Mutating a minibinder against a MoxR-like ATPase

The target was a MoxR-like ATPase protein from Betaproteobacteria.

Target sequence: MEYRFQIASDVIRDGLGVELVDPIGKVLAEVFRCDADHSLTVSLFIDELPFSLIEKLVLMARTELGVFEDGSPLPKPA

Starting binder sequence: SELKEKLKNFIKAAEELIKDPKDAEELKKAAEEIVKGGISREKVKKLAMKLFKIRKKYGLAMSKIEKFADFIIYLKKLLQ

Co-folded model of the target and the binder:
């Protein structure tokens, strides 16, 4: 079984997210970065996930969304 | 007329993507109330929250709710 991570813009909430998607296309969890304050929020769409998937999701979010949870400004691109 | 067209698309998306008729009807009524009863930031925020809860319930990717977004983006423009 292969889980996927995908990046998607959310124009309803005004932000950017990383979605953890199961093999049949359902979103199981997301990390959402708010455009206004760059805060990160983790939402679980199901009750439980393996720790390794949560770890990968969080690491992917730090890499792809480029912000700290405390609302620190995004670093300048290198 | 553009507002009514975007409402029509929103209703179509609700019927297409939401399997539970109760959930679909709730979304449709909320959107219809905004058009008929007046646009406000509070109503748009409530609609966005309803969409997020439905997205969680059905495991919908952000890309799947794009049809819902057109209506909300348009409403936000009218409120500016």
């Amino acid at each position: 079984m292969e889980y996927r991570f995908q990046i998607a813009s959310d124009v309803i909430r005004d932000g950017l997210g990383v979605e953890l998607v199961d093999p049949i296309g359902k979103v199981l969890a997301e990390v959402f970065r708010c455009d206004a304050d760059h805060s990160l929020t983790v939402s679980l769409f199901i009750d439980e996930l393996p720790f390794s998937l949560i770890e990968k999701l969080v690491l992917m979010a730090r890499t792809e969304l480029g912000v700290f949870e405390d609302g620190s400004p995004l670093p300048k691109p290198a | 007329s553009e507002l009514k067209e975007k409402l029509k698309n929103f209703i179509k998306a609700a019927e297409e993507l939401i399997k539970d008729p109760k959930d679909a009807e709730e979304l449709k009524k909320a959107a219809e109330e905004i058009v008929k009863g007046g646009i406000s930031r509070e109503k748009v925020k409530k609609l966005a929250m309803k969409l997020f809860k439905i997205r969680k319930k059905y495991g919908l990717a952000m890309s799947k709710i794009e049809k819902f977004a057109d209506f909300i983006i348009y409403l936000k423009k009218l409120l500016q």

All structures here are predictions, and every effect on binding was judged computationally from the modelled interface rather than measured.

Trial 1. M62Y changed a methionine in the binder's helix 4 that lay against target A8, D10 and E19 and made a backbone hydrogen bond to E19. The variant ranked level with the starting design, which remained the current lead. Tyrosine kept that bond, rested against A8, D10 and I12, and hydrogen bonded to the backbone of target V11. The site apparently had room for a ring, but the new contacts brought no net gain.

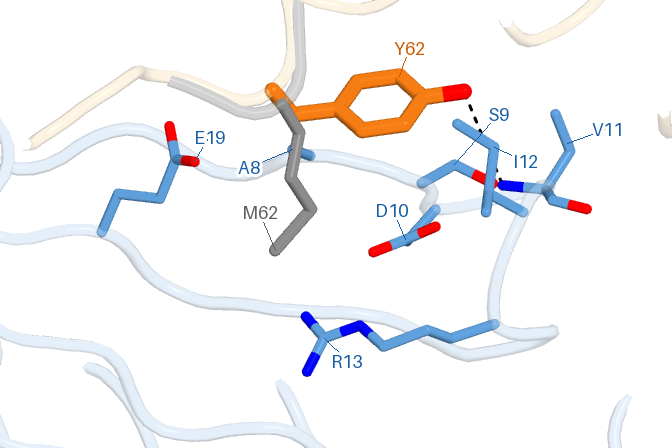
M62Y, with the old side chain in gray, the new one in orange, and target residues A8 to R13 and E19 in blue. In every panel, a dashed line is a polar contact in that particular model; the text follows the consensus of the predictions, so the two can differ.

Trial 2. L60D altered the binder loop between helices 3 and 4, where leucine only grazed target E19, V27 and F45. It ranked far lower, and no reliable complex was predicted. A carboxylate may have been unwelcome near the acidic E19, or the loop may have needed a hydrophobic side chain to hold its shape.

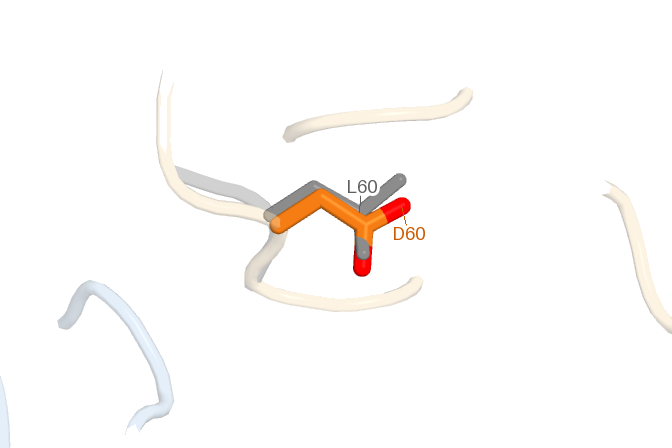
L60D, with no target residue near enough to be drawn.

Trial 3. L60N replaced the same lightly touching leucine with a neutral amide. Predicted binding was weaker, though the drop was smaller than with aspartate. Asparagine retained only a faint contact with target V27. Charge therefore seemed to be just part of the problem at this position, with the loss of hydrophobic bulk likely making up the rest.

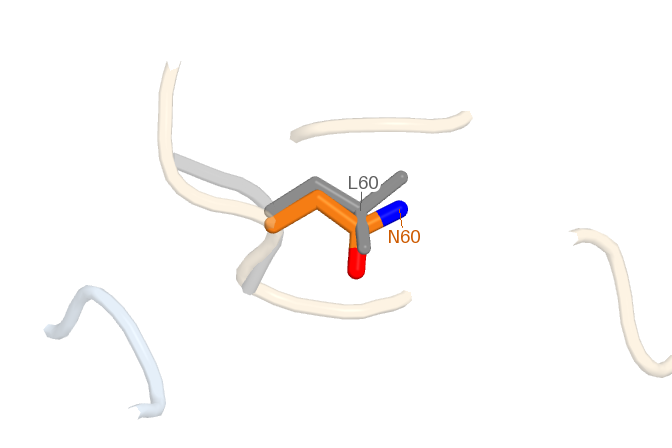
L60N, shown without target residues because none lies close enough.

Trial 4. R55Y+M62G+I65K changed three interface residues. In helix 3, binder R55 formed salt bridges with target E19 and E30 and leaned on F45, despite lying near the target's positive R13. In helix 4, M62 covered target A8, D10 and E19, and I65 met I12. The combination ranked much lower, with no dependable binding geometry. It removed charge pairing and nonpolar surface together, so the blame could not be divided.

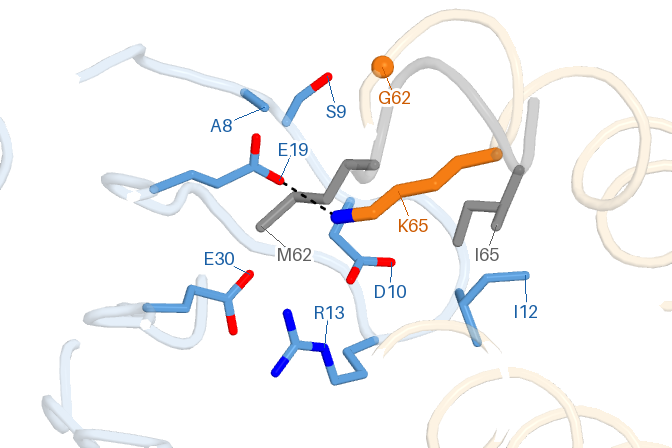
M62G and I65K among target A8, S9, D10, I12, R13, E19 and E30.

Trial 5. R55G took away only the arginine side chain that bridged target E19 and E30. Predicted binding was far weaker, and the binder could no longer be placed with confidence. Those salt bridges probably anchored helix 3 to the target's strands, although glycine could also have loosened the helix itself.

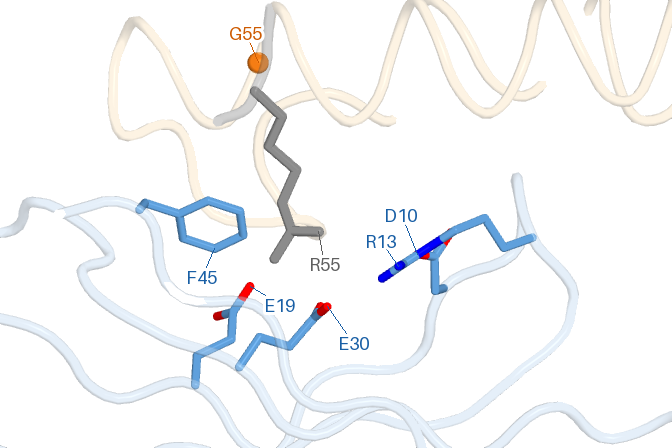
R55G beside target D10, R13, E19, E30 and F45.

Trial 6. I11K+Y58N+L60M involved binder I11 in helix 1, which had no lasting contact with the target, Y58 in helix 3, which brushed target K26, and the loop leucine. The ranking was essentially unchanged, and the mutations were not kept. N58 made a backbone hydrogen bond with K26, but binder K19 also came near that like-charged residue. M60 kept leucine's light contacts, consistent with the loop accepting another hydrophobic side chain.

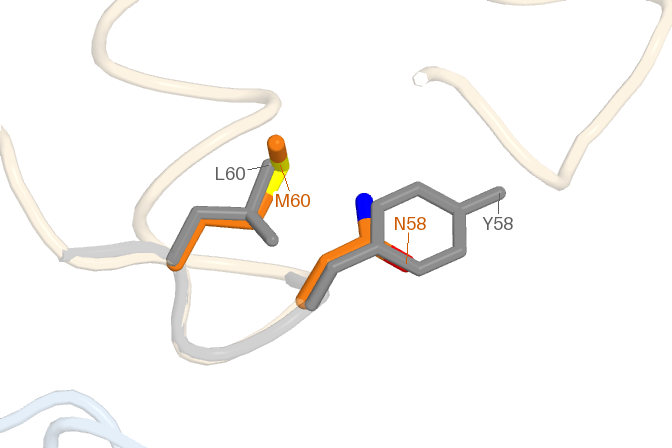
L60M and Y58N, with no target residue in drawing range.

Trial 7. L51N+R55F+A69G replaced the salt-bridging arginine along with binder L51 and A69, which met target I12 from helices 3 and 4. This variant fell far below the current lead and gave no credible docked structure. Losing R55 could have been enough, given trial 5, but thinning the nonpolar cover around I12 may have contributed.

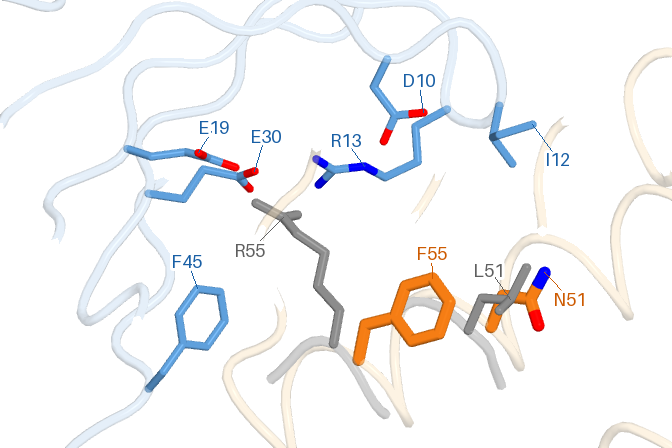
R55F and L51N with target D10, I12, R13, E19, E30 and F45.

Trial 8. K6L exchanged a lysine in the binder's helix 1 that had no consistent contact with the target. It ranked higher and became the current lead. Leucine did not engage the target either, and binder I65 lost its contact with target I12, so the contacts did not explain the gain. Better packing within the binder was one possibility.

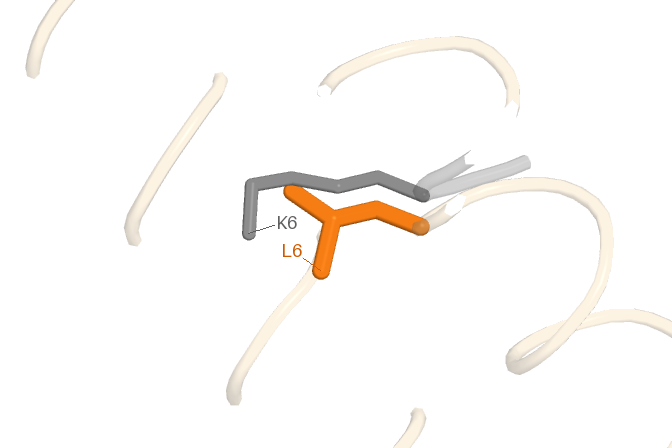
K6L, too far from the target for any of its residues to be drawn.

Trial 9. M62R put a positive charge in place of the methionine lying over target A8 and D10 and bonded through the backbone to E19. Predicted binding weakened sharply, and the binder's placement became uncertain. The acidic neighbours might have seemed inviting, but target R13 and binder R55 were also in the area. Since tyrosine was tolerated, the site probably favored a large uncharged side chain that could lie against the target.

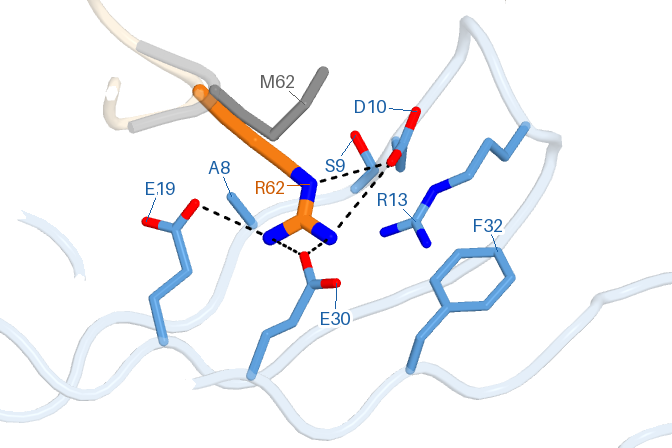
M62R with target A8, S9, D10, R13, E19, E30 and F32.

Trial 10. A48I enlarged a helix 3 alanine that scarcely reached target I12. Predicted binding was stronger, and this variant, carrying K6L as well, took over as the current lead. I48 made a full contact with I12, binder F52 shifted from target F45 onto I12, and M62 regained its packing against E19. Binder L51 left I12, and R55 gave up a salt bridge it had been making with target D10. The larger side chain likely buried the target's loop isoleucine more effectively.

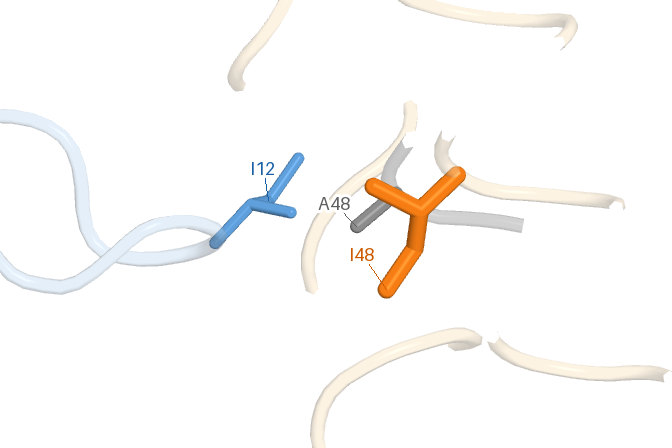
A48I next to target I12.

Trial 11. G59D added a side chain to the binder's loop glycine, whose backbone hydrogen bonded to the backbone of target V27. The design ranked far lower. That bond survived, D59 rested against target K26, and binder K76 gained a salt bridge with target D14, so the contacts offered no clear cause. The loop may have required a backbone conformation that glycine adopts more easily.

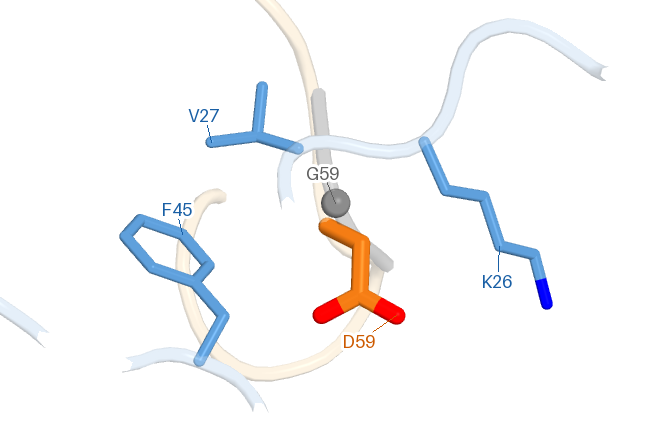
G59D near target K26, V27 and F45.

Trial 12. L60F returned to the loop leucine, which by now skimmed only target E19 and V27. Predicted binding was about the same, and the current lead stood. Phenylalanine made the same marginal contacts. Taken with the earlier substitutions, this suggested that hydrophobic character mattered more here than exact shape.

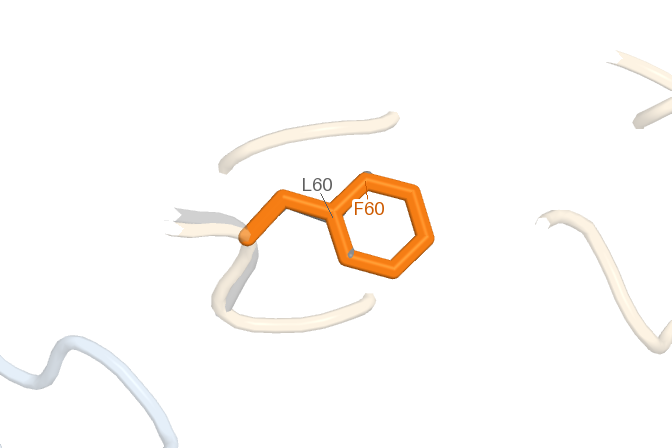
L60F, with no target residue close enough to appear.

Trial 13. K12R swapped a binder lysine in helix 1 that made no persistent contact with the target. The ranking hardly moved, and the mutation was set aside. Arginine also stayed clear of the target, and keeping the same charge away from the interface presumably changed little.

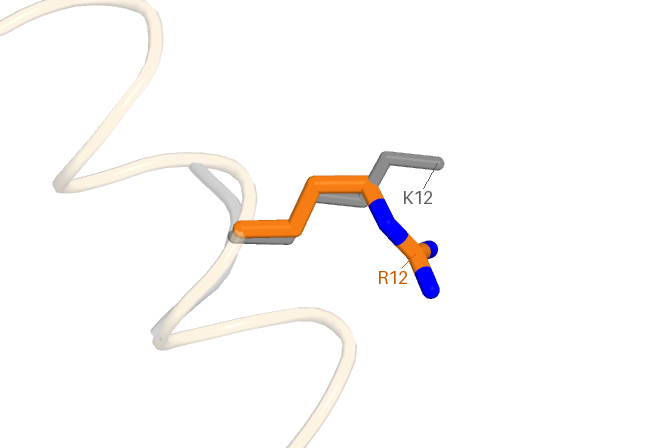
Binder K12R, with no target residue nearby to draw.

Trial 14. E66R reversed the charge of a helix 4 glutamate that just reached target S9. It ranked alongside the current lead and was not carried forward. The arginine did hydrogen bond to S9, but a bond at the rim of an interface competes with water, which may be why it added so little.

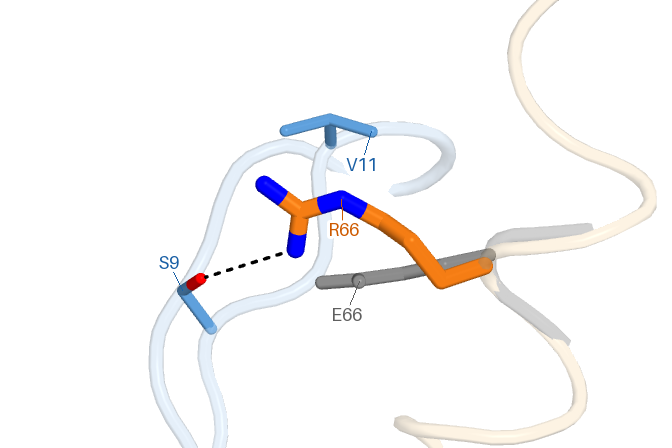
E66R with target S9 and V11.

Trial 15. F52I replaced the helix 3 phenylalanine that spanned target I12 and R13. Predicted binding was much weaker. Isoleucine still met R13 but lost I12, and a salt bridge gained between binder K76 and target D14 did not compensate. The shorter, beta-branched side chain probably lacked the reach to cover both loop residues.

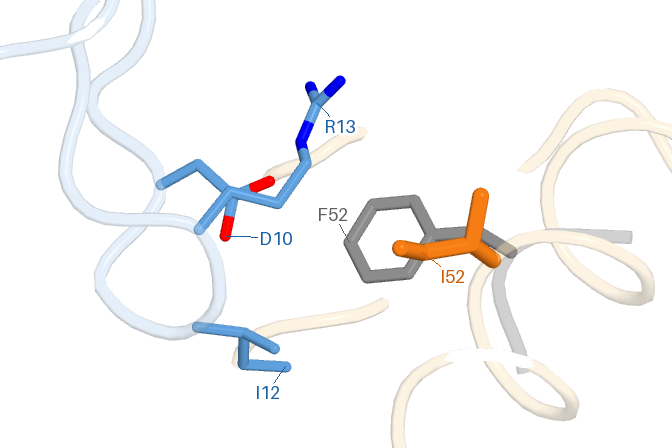
F52I facing target D10, I12 and R13.

Trial 16. R55Q substituted a fairly long, neutral polar side chain for the arginine paired with target E19 and E30. It ranked far below the current lead. Glutamine made no salt bridges and only glanced off target R13, E30 and F45. Binder F52 lost I12, while M62 picked up target G17 and F32, suggesting a shifted fit. As glutamine suits a helix well, this pointed to arginine's charge and reach as the likely requirements.

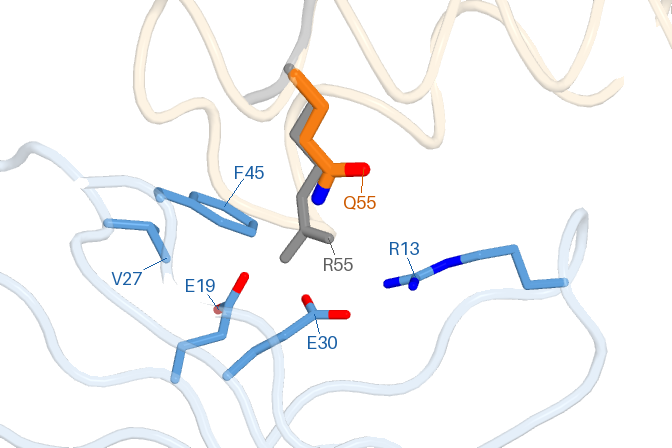
R55Q surrounded by target R13, E19, V27, E30 and F45.

Trial 17. K50I+F52M+L60F combined changes at binder K50, a helix 3 residue without regular target contact, at F52, which covered target I12 and R13, and at the loop leucine beside E19 and V27. The variant ranked higher, and all three mutations passed into the current lead. M52 held both I12 and R13, while I50 stayed off the target and F60 remained marginal. Binder L51, M62 and I65 all closed onto I12, though M62 lost its packing against E19. Methionine may have supplied the reach that isoleucine lacked, with enough flexibility to let its neighbours settle. L60F alone had been neutral, but neither other mutation was tested singly, so the credit belonged to the set.

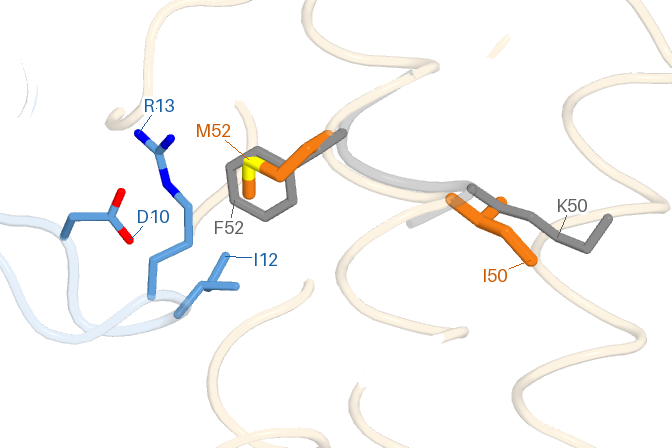
F52M and K50I with target D10, I12 and R13.

Trial 18. R55E+I73V+K76S changed the arginine together with two helix 4 residues. Binder I73 lay against target V11, while K76 hydrogen bonded to the backbone of V11 and I12 and formed a salt bridge with D14. Predicted binding dropped steeply, with no trustworthy arrangement of the complex. A glutamate facing target E19 and E30 would be expected to repel them, and serine was probably too short to replace K76, but these effects were not separated.

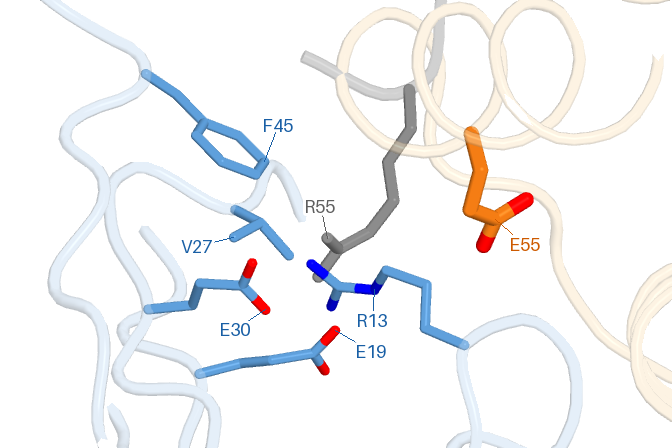
R55E, with the variant laid onto the earlier design's pose, near target R13, E19, V27, E30 and F45.

Trial 19. K56S shortened the helix 3 lysine that lay against target F45. It ranked far lower, and the prediction did not settle on a bound position. Lysine's long hydrocarbon stem probably provided a surface for the aromatic ring that serine could not, and serine's weaker preference for helices may have added to the loss.

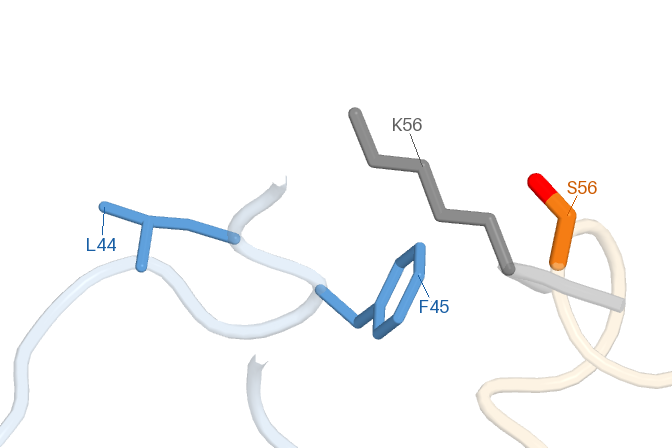
K56S beside target L44 and F45.

The best design overall came from trial 17 and carried K6L+A48I+K50I+F52M+L60F. It ranked far higher than the starting design, and its interface was predicted with confidence.

Final binder sequence: SELKELLKNFIKAAEELIKDPKDAEELKKAAEEIVKGGISREKVKKLIMILMKIRKKYGFAMSKIEKFADFIIYLKKLLQ

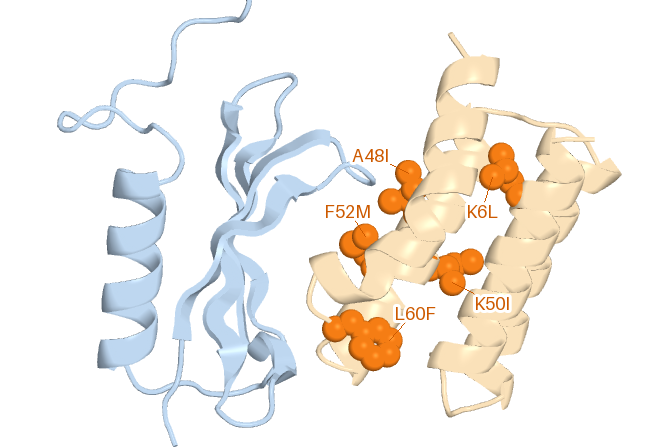
The whole final complex, with the target in pale blue, the binder in pale orange, and side chains that differ from the start as orange spheres.

Against this target, the predictions favored a hydrophobic cradle for the loop residue I12, built from binder I48, L51, M52, M62, I65 and I72, with I73 against target V11. Position 48 did better with isoleucine than alanine. Position 52 appeared to need a side chain long enough to span target I12 and R13, such as methionine or phenylalanine. Position 62 accepted methionine or tyrosine over target A8 and D10.

Around that core, the predictions favored arginine at binder position 55 to pair with target E19 and E30, and every variant lacking it ranked far lower. They also favored the long K56 against target F45, glycine at 59 for the backbone bond to target V27, and a hydrophobic residue at 60. Binder K76 bonded to the target's loop backbone and D14 in the final model, though it was never tested alone.

The substitutions to avoid, by these predictions, were aspartate at 59, small polar or acidic residues at 60, arginine at 62, and shorter side chains such as isoleucine at 52 or serine at 56. Extra hydrogen bonds at the edge of the site brought no computed advantage, whereas two of the three gains came with new nonpolar contacts around target I12.